Researcher: A phenylalanine juts from a helix of our target, an excisionase family DNA binding domain-containing protein from Bacillota, and several side chains of an 87-residue minibinder gather around it.

The target is: MRKRKMYLSVEDVAEVFGISVSFAYRVVERMNADLANKNYYVILGRVPTRYVEDKIYGLEHVEQYLSEEKAI

The starting binder is: SAEEERREIRQFMKDMLENLELAKKVSSSERNVRRYEAYQRIIRRILEHPEEFTDEEILAFAVDLLFLRVYVYGLMRRHGIPIQRAQ

This is the structural model for those sequences.
């Protein structure tokens, strides 16, 4: 069985979310800024597959905005 | 270009207003309905008063909204509701 990719490219992110490559670049930049702030090693133009999967399935980060009553 | 990207993000946010409205109708959770309403309020502020936000703030919210969309699409699919695309 073929193992999944360890990293997603910008184009992979665009496909996952159904957005343009231009928008996906901004999304990847944001994700890597988050990882860099947590002292993870980041690769320009790529994001760990696990990071994206954890965000998708663990929507807890979305709830923290609502639970803390933060306004943007 | 930056202008095309900005237009795409605005359309995405408009689409999410519609999808969140439908998600509220099928949700059995009062907490989730409040969450969706809070997101809709922020979306409306960004769409109506974009000058009140930096590009970075709009992007940060858009990324979180993308992850919410995955959940909302799943909820709507389970209830047999078609995904809405505004305009």
């Amino acid at each position: 069985m073929r193992k999944r990719k360890m990293y997603l490219s910008v184009e992979d992110v665009a496909e996952v979310f159904g957005i343009s490559v231009s928008f996906a670049y901004r999304v990847v930049e944001r994700m890597n800024a988050d990882l860099a702030n947590k002292n993870y090693y980041v690769i320009l133009g790529r994001v760990p597959t696990r990071y994206v999967e954890d965000k998708i399935y663990g929507l807890e980060h979305v709830e923290q905005y609502l639970s803390e009553e933060k306004a943007i | 270009s930056a202008e095309e990207e900005r237009r795409e993000i605005r359309q995405f946010m408009k689409d999410m207003l519609e999808n969140l409205e439908l998600a509220k109708k099928v949700s059995s959770s009062e907490r989730n309905v409040r969450r969706y309403e809070a997101y809709q309020r922020i979306i409306r502020r960004i769409l109506e008063h974009p000058e009140e936000f930096t590009d970075e703030e709009i992007l940060a919210f858009a990324v979180d909204l993308l992850f919410l969309r995955v959940y909302v699409y799943g909820l709507m699919r389970r209830h047999g509701i078609p995904i809405q695309r505004a305009q």

Modeller: That is target F23. Every structure and binding outcome here is a computed prediction, not a measurement. Each trial is compared with the parent, the best design so far.

Researcher: Does L66Y reduce the binder's predicted affinity?

Modeller: Yes, it is predicted to reduce it. Binder L66, on helix 3, nestles against target F17, I19 and F23, while the tyrosine cannot be placed with confidence. A larger ring with a polar hydroxyl may fit this greasy patch poorly. Leucine stays.

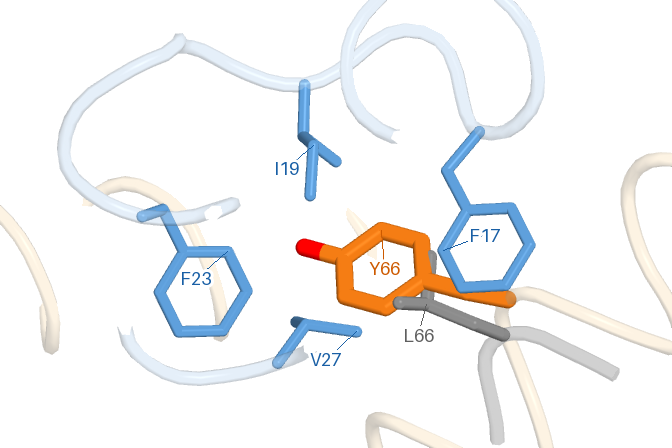
L66Y beside target F17, I19 and F23, with the old side chain gray, the new one orange and target residues blue. Each close-up shows one of several predicted models, with close polar atoms joined by dashes; the description keeps to bonds found in a majority of the models.

Researcher: Should I worry about R35I?

Modeller: No, it is expected to enhance binding. On helix 2, the arginine touches target L66 and forms a salt bridge with target E63. Isoleucine gives up the bridge and lies against target V62 and L66, a nonpolar pair that probably suits it better. Binder F12, A38 and D64 also gain contacts with target F23, Y65 and Q64, respectively. This becomes the parent.

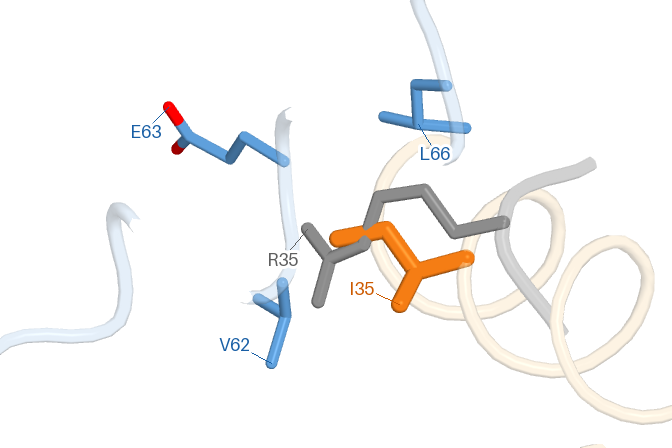
R35I with target V62, E63 and L66.

Researcher: What happens to binding with D64T?

Modeller: It is predicted to get much weaker. Binder D64, on helix 3, hydrogen bonds to target Q64 and Y65 and touches H61. Threonine only rests against Y65, and binder A38 and I42 lose touch with that ring. The carboxylate may hold the target tyrosine where helix 2 can reach it. Aspartate stays.

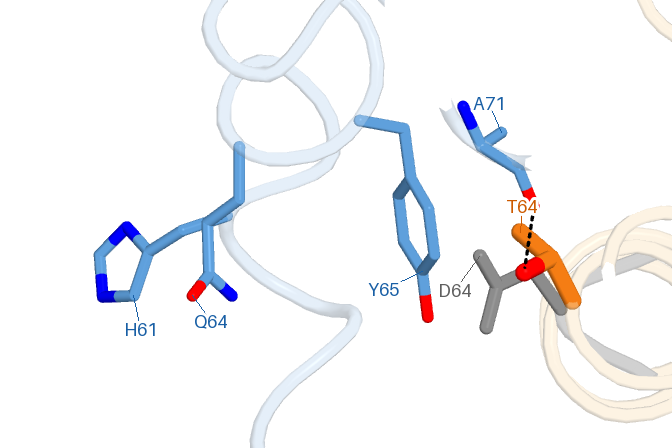
D64T with target H61, Q64 and Y65.

Researcher: Is R31S a favourable change?

Modeller: No, it is modelled as unfavourable. Binder R31, on helix 2, makes a salt bridge with target E63, whereas serine has no lasting contact with the target. Losing both reach and positive charge is the likely cost, and the parent stands.

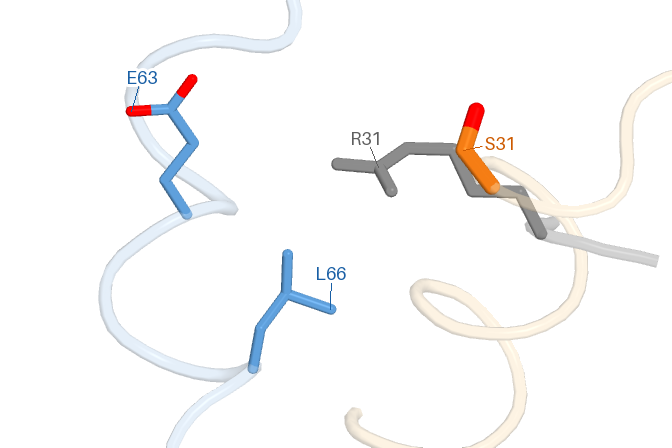
R31S with target E63 and L66.

Researcher: Does E18L+L59F lower the computed affinity?

Modeller: No, computed affinity rises greatly, and both changes carry forward. Binder position 18, on helix 1, has no stable target contact before or after. On helix 3, leucine 59 touches target R26 and R30, and phenylalanine extends that to F23 and V27, plausibly covering this helix face more fully. Binder R69 gains a hydrogen bond to the target G18 backbone and binder Y71 meets target Y57, while binder F12 and F67 leave target F23 and H61, respectively. The contacts point toward F59, but the two changes are not separated.

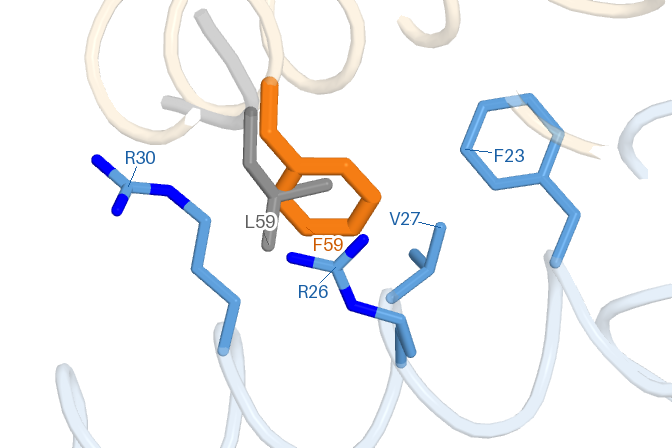
L59F with target F23, R26, V27 and R30.

Researcher: Is there reason to fear for binding with E5Y?

Modeller: Yes, binding is predicted to worsen sharply. Binder E5, on helix 1, forms a salt bridge with target R26. Tyrosine hydrogen bonds to R26 and leans on it and on target F23, but carries no charge. Binder Y71 also loses target Y57. Added packing apparently cannot replace the charge pair, so glutamate stays.

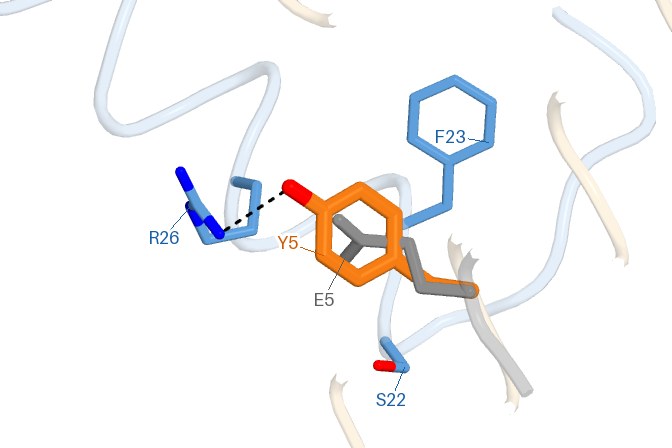
E5Y with target S22, F23 and R26.

Researcher: What if we go with E5K?

Modeller: Predicted binding gets far weaker. Lysine trades the salt bridge for a hydrogen bond to target S22. Binder E8 loses its hydrogen bonds to target S20, and binder L66 slips off target F23. A positive charge near target R26 may unsettle this whole edge of the interface. The change is dropped.

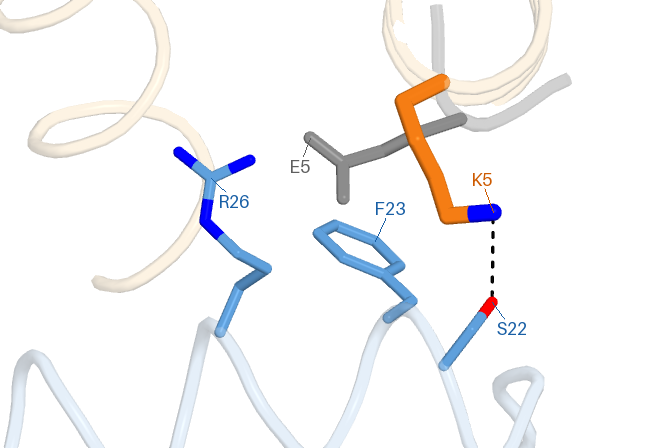
E5K with target S22, F23 and R26.

Researcher: Would F53L+D64E be favourable?

Modeller: It is predicted to be about neutral, so the parent is kept. At binder loop position 53, leucine touches target I72 as phenylalanine does. Glutamate 64 remains against target Y65 but swaps the hydrogen bonds to target Q64 and Y65 for a salt bridge with K55. Binder R45 gains a hydrogen bond to the target I72 backbone. The polar gains and losses may balance, though either change could mask the other.

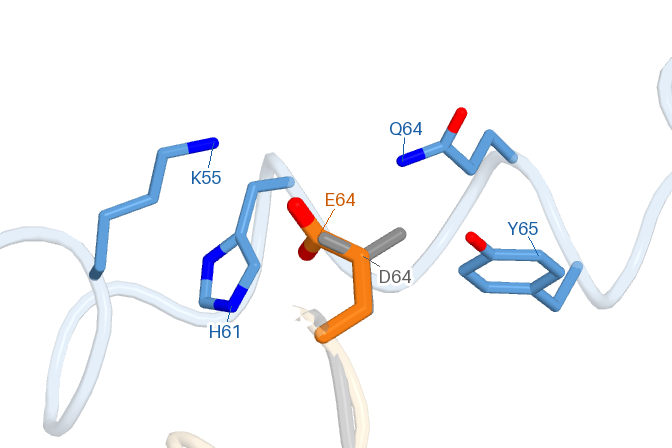
D64E with target K55, Q64 and Y65.

Researcher: Does Y39F cost any predicted affinity?

Modeller: No, predicted affinity rises, making this the parent. Both rings sit on helix 2 against target V62 and Y65, and the only added contact is binder R31 packing against target E63. Shedding a hydroxyl may suit these largely nonpolar neighbours, but the contacts say little about why.

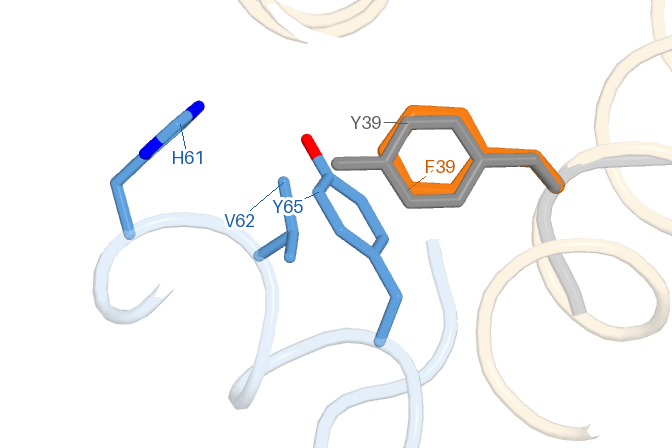
Y39F with target H61, V62 and Y65.

Researcher: Should R45M+F59E concern me?

Modeller: Yes, binding is expected to worsen greatly. Methionine 45, on helix 2, loses the arginine's hydrogen bond to the target I72 backbone. Glutamate 59 forms a salt bridge with target R26 but abandons F23, V27 and R30, and binder I35 leaves target V62. This trial alone cannot divide the blame, and neither change is kept.

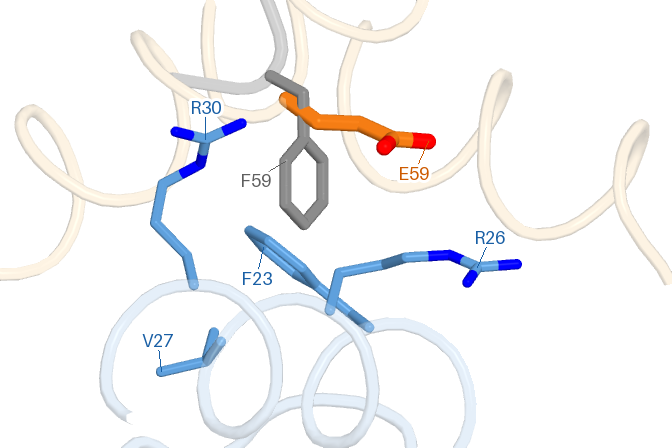
F59E with target F23, R26, V27 and R30.

Researcher: What does D64G do to binding?

Modeller: It weakens it in the prediction. The aspartate packs against target Y65 and hydrogen bonds to it, while glycine only grazes target V62 and Y65. Binder I35 also shifts from target V62 and L66 to E63. The missing side chain is a likely cause, and glycine tends to loosen helices too. The parent stands.

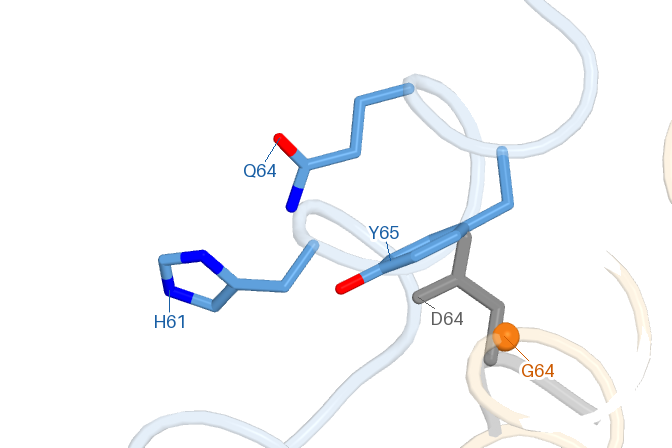
D64G with target H61, Q64 and Y65.

Researcher: Could you say whether F59K+Y71M is favourable?

Modeller: It is computed to be strongly unfavourable. Of the phenylalanine's partners, lysine 59 keeps only target R26, bringing two positive charges together. Further along helix 3, methionine 71 retains target L59 but loses Y57. Binder F67 also loses target V52, and binder R69 its bond to target G18. Repulsion and lost packing may both contribute, and the pair is dropped.

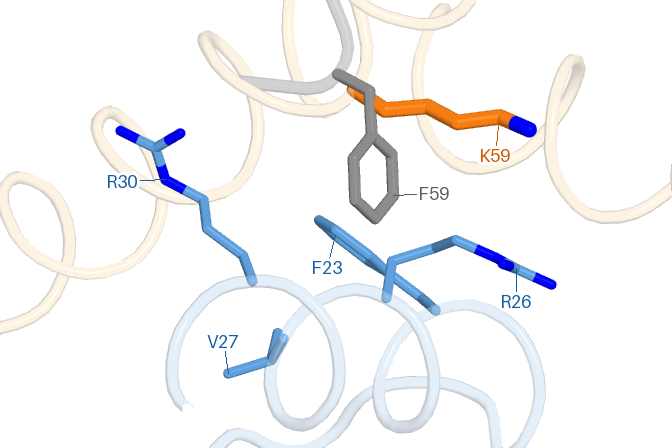
F59K with target F23, R26, V27 and R30.

Researcher: Does F67Y reduce the modelled affinity?

Modeller: No, modelled affinity stays about the same. On helix 3, either ring lies among target F17, M31, K55 and I56, with tyrosine exchanging target V52 for H61. The pocket seems to tolerate the hydroxyl without rewarding it, and the parent keeps phenylalanine.

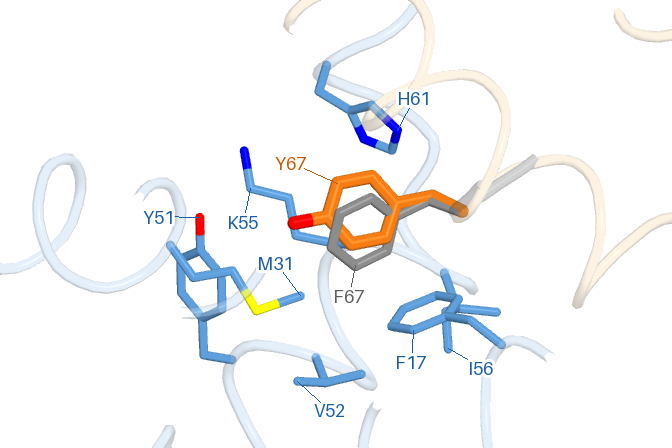
F67Y with target F17, M31, V52, K55, I56 and H61.

Researcher: Need I worry about E5L?

Modeller: Yes, binding is predicted to worsen. Leucine settles against target S22 and F23 in place of the R26 salt bridge, and binder F59 loses target F23 and V27. Aromatic, positive and aliphatic replacements all fall short, which suggests that the negative charge matters here. Glutamate stays.

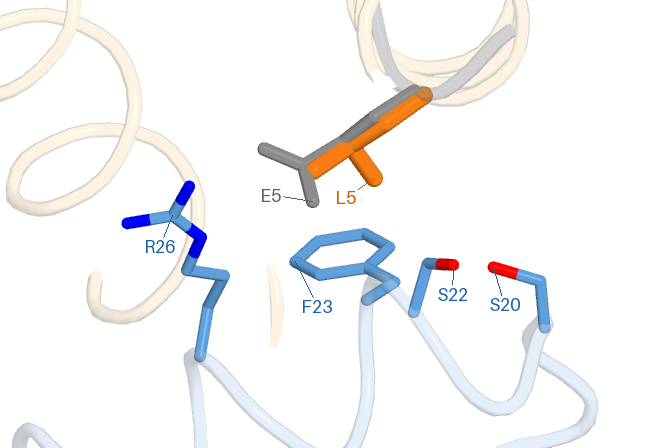
E5L with target S22, F23 and R26.

Researcher: What happens with A60Y+R69Y?

Modeller: Binding is expected to weaken, so neither of these helix 3 changes is kept. Alanine 60 scarcely reaches target R30, and tyrosine packs against it. Tyrosine 69 rests on target F17 but lacks the arginine's hydrogen bonds to the backbone of target F17 and G18. Those bonds to the loop may be worth more than the new packing, though neither change is isolated.

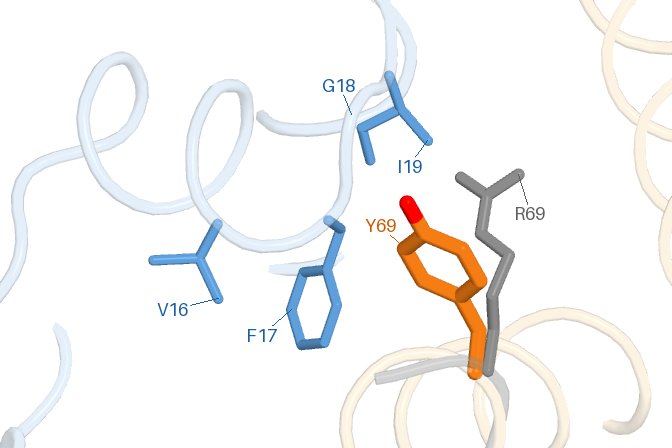
R69Y with target V16, F17, G18 and I19.

Researcher: Is F59E favourable on its own?

Modeller: No, it is predicted to be unfavourable, and phenylalanine stays. Glutamate again pairs with target R26 at the expense of F23, V27 and R30, while binder I35, L66 and F67 lose target V62, F23 and V52, respectively. Broad packing seems more valuable here than a salt bridge. The drop is smaller than with R45M+F59E from the same parent, suggesting that R45M adds harm in that pair.

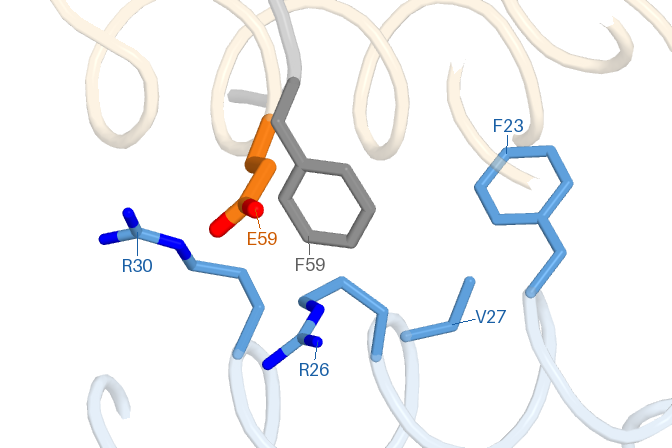
F59E as a single change, with target F23, R26, V27 and R30.

Researcher: Does V63I reduce predicted affinity?

Modeller: Yes, predicted affinity falls, so valine stays. Both side chains on helix 3 touch target V27 and R30, although binder Y71 loses target Y57. The extra carbon might crowd a snug site, but the local contacts do not explain the result.

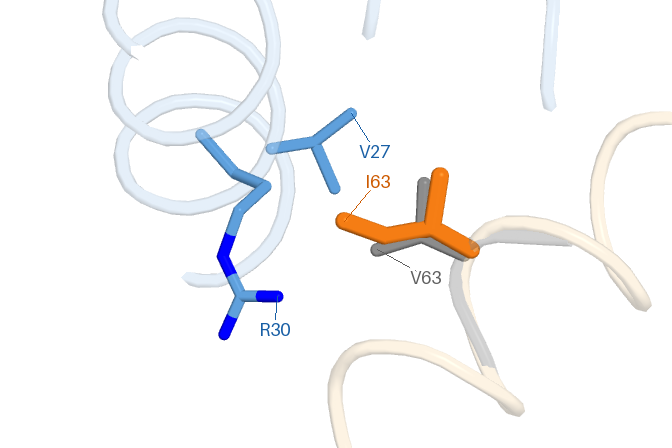
V63I with target V27 and R30.

Researcher: Which design comes out best overall?

Modeller: The one carrying E18L+R35I+Y39F+L59F, which is predicted to bind far better than the start and has a confidently modelled interface.

Its sequence is: SAEEERREIRQFMKDMLLNLELAKKVSSSERNVRIYEAFQRIIRRILEHPEEFTDEEIFAFAVDLLFLRVYVYGLMRRHGIPIQRAQ

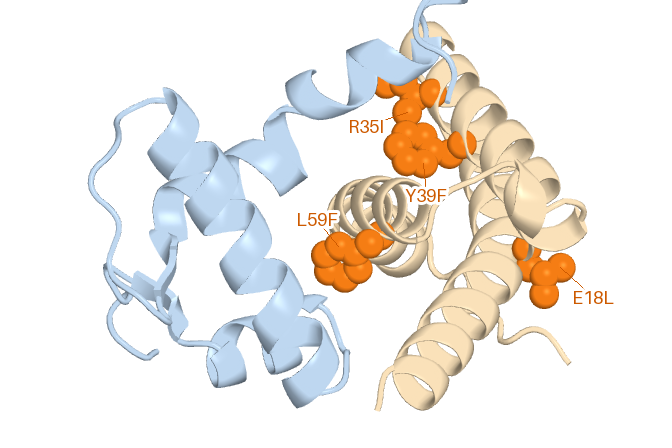
The whole final complex, with the target pale blue, the binder pale orange and the side chains that differ from the start as orange spheres.

Researcher: What does this target want from a binder?

Modeller: The predictions favour a hydrophobic face on binder helix 3. That means an aromatic ring at 59 across target F23, R26, V27 and R30, valine at 63 beside target V27, and leucine at 66 against target F17, I19 and F23. Phenylalanine or tyrosine serves at 67, among target F17, M31 and I56. On helix 2, they favour nonpolar I35 and F39 against target V62, Y65 and L66.

Around that core, they favour matched polar partners: binder E5 with target R26, binder R31 with target E63, and an acidic residue at 64 beside target Y65. Arginines at 45 and 69 appear useful for bonding to the target backbone, though that evidence comes from paired changes. The predictions argue against removing those polar contacts, putting either charge at binder position 59, or adding bulk as in V63I and L66Y.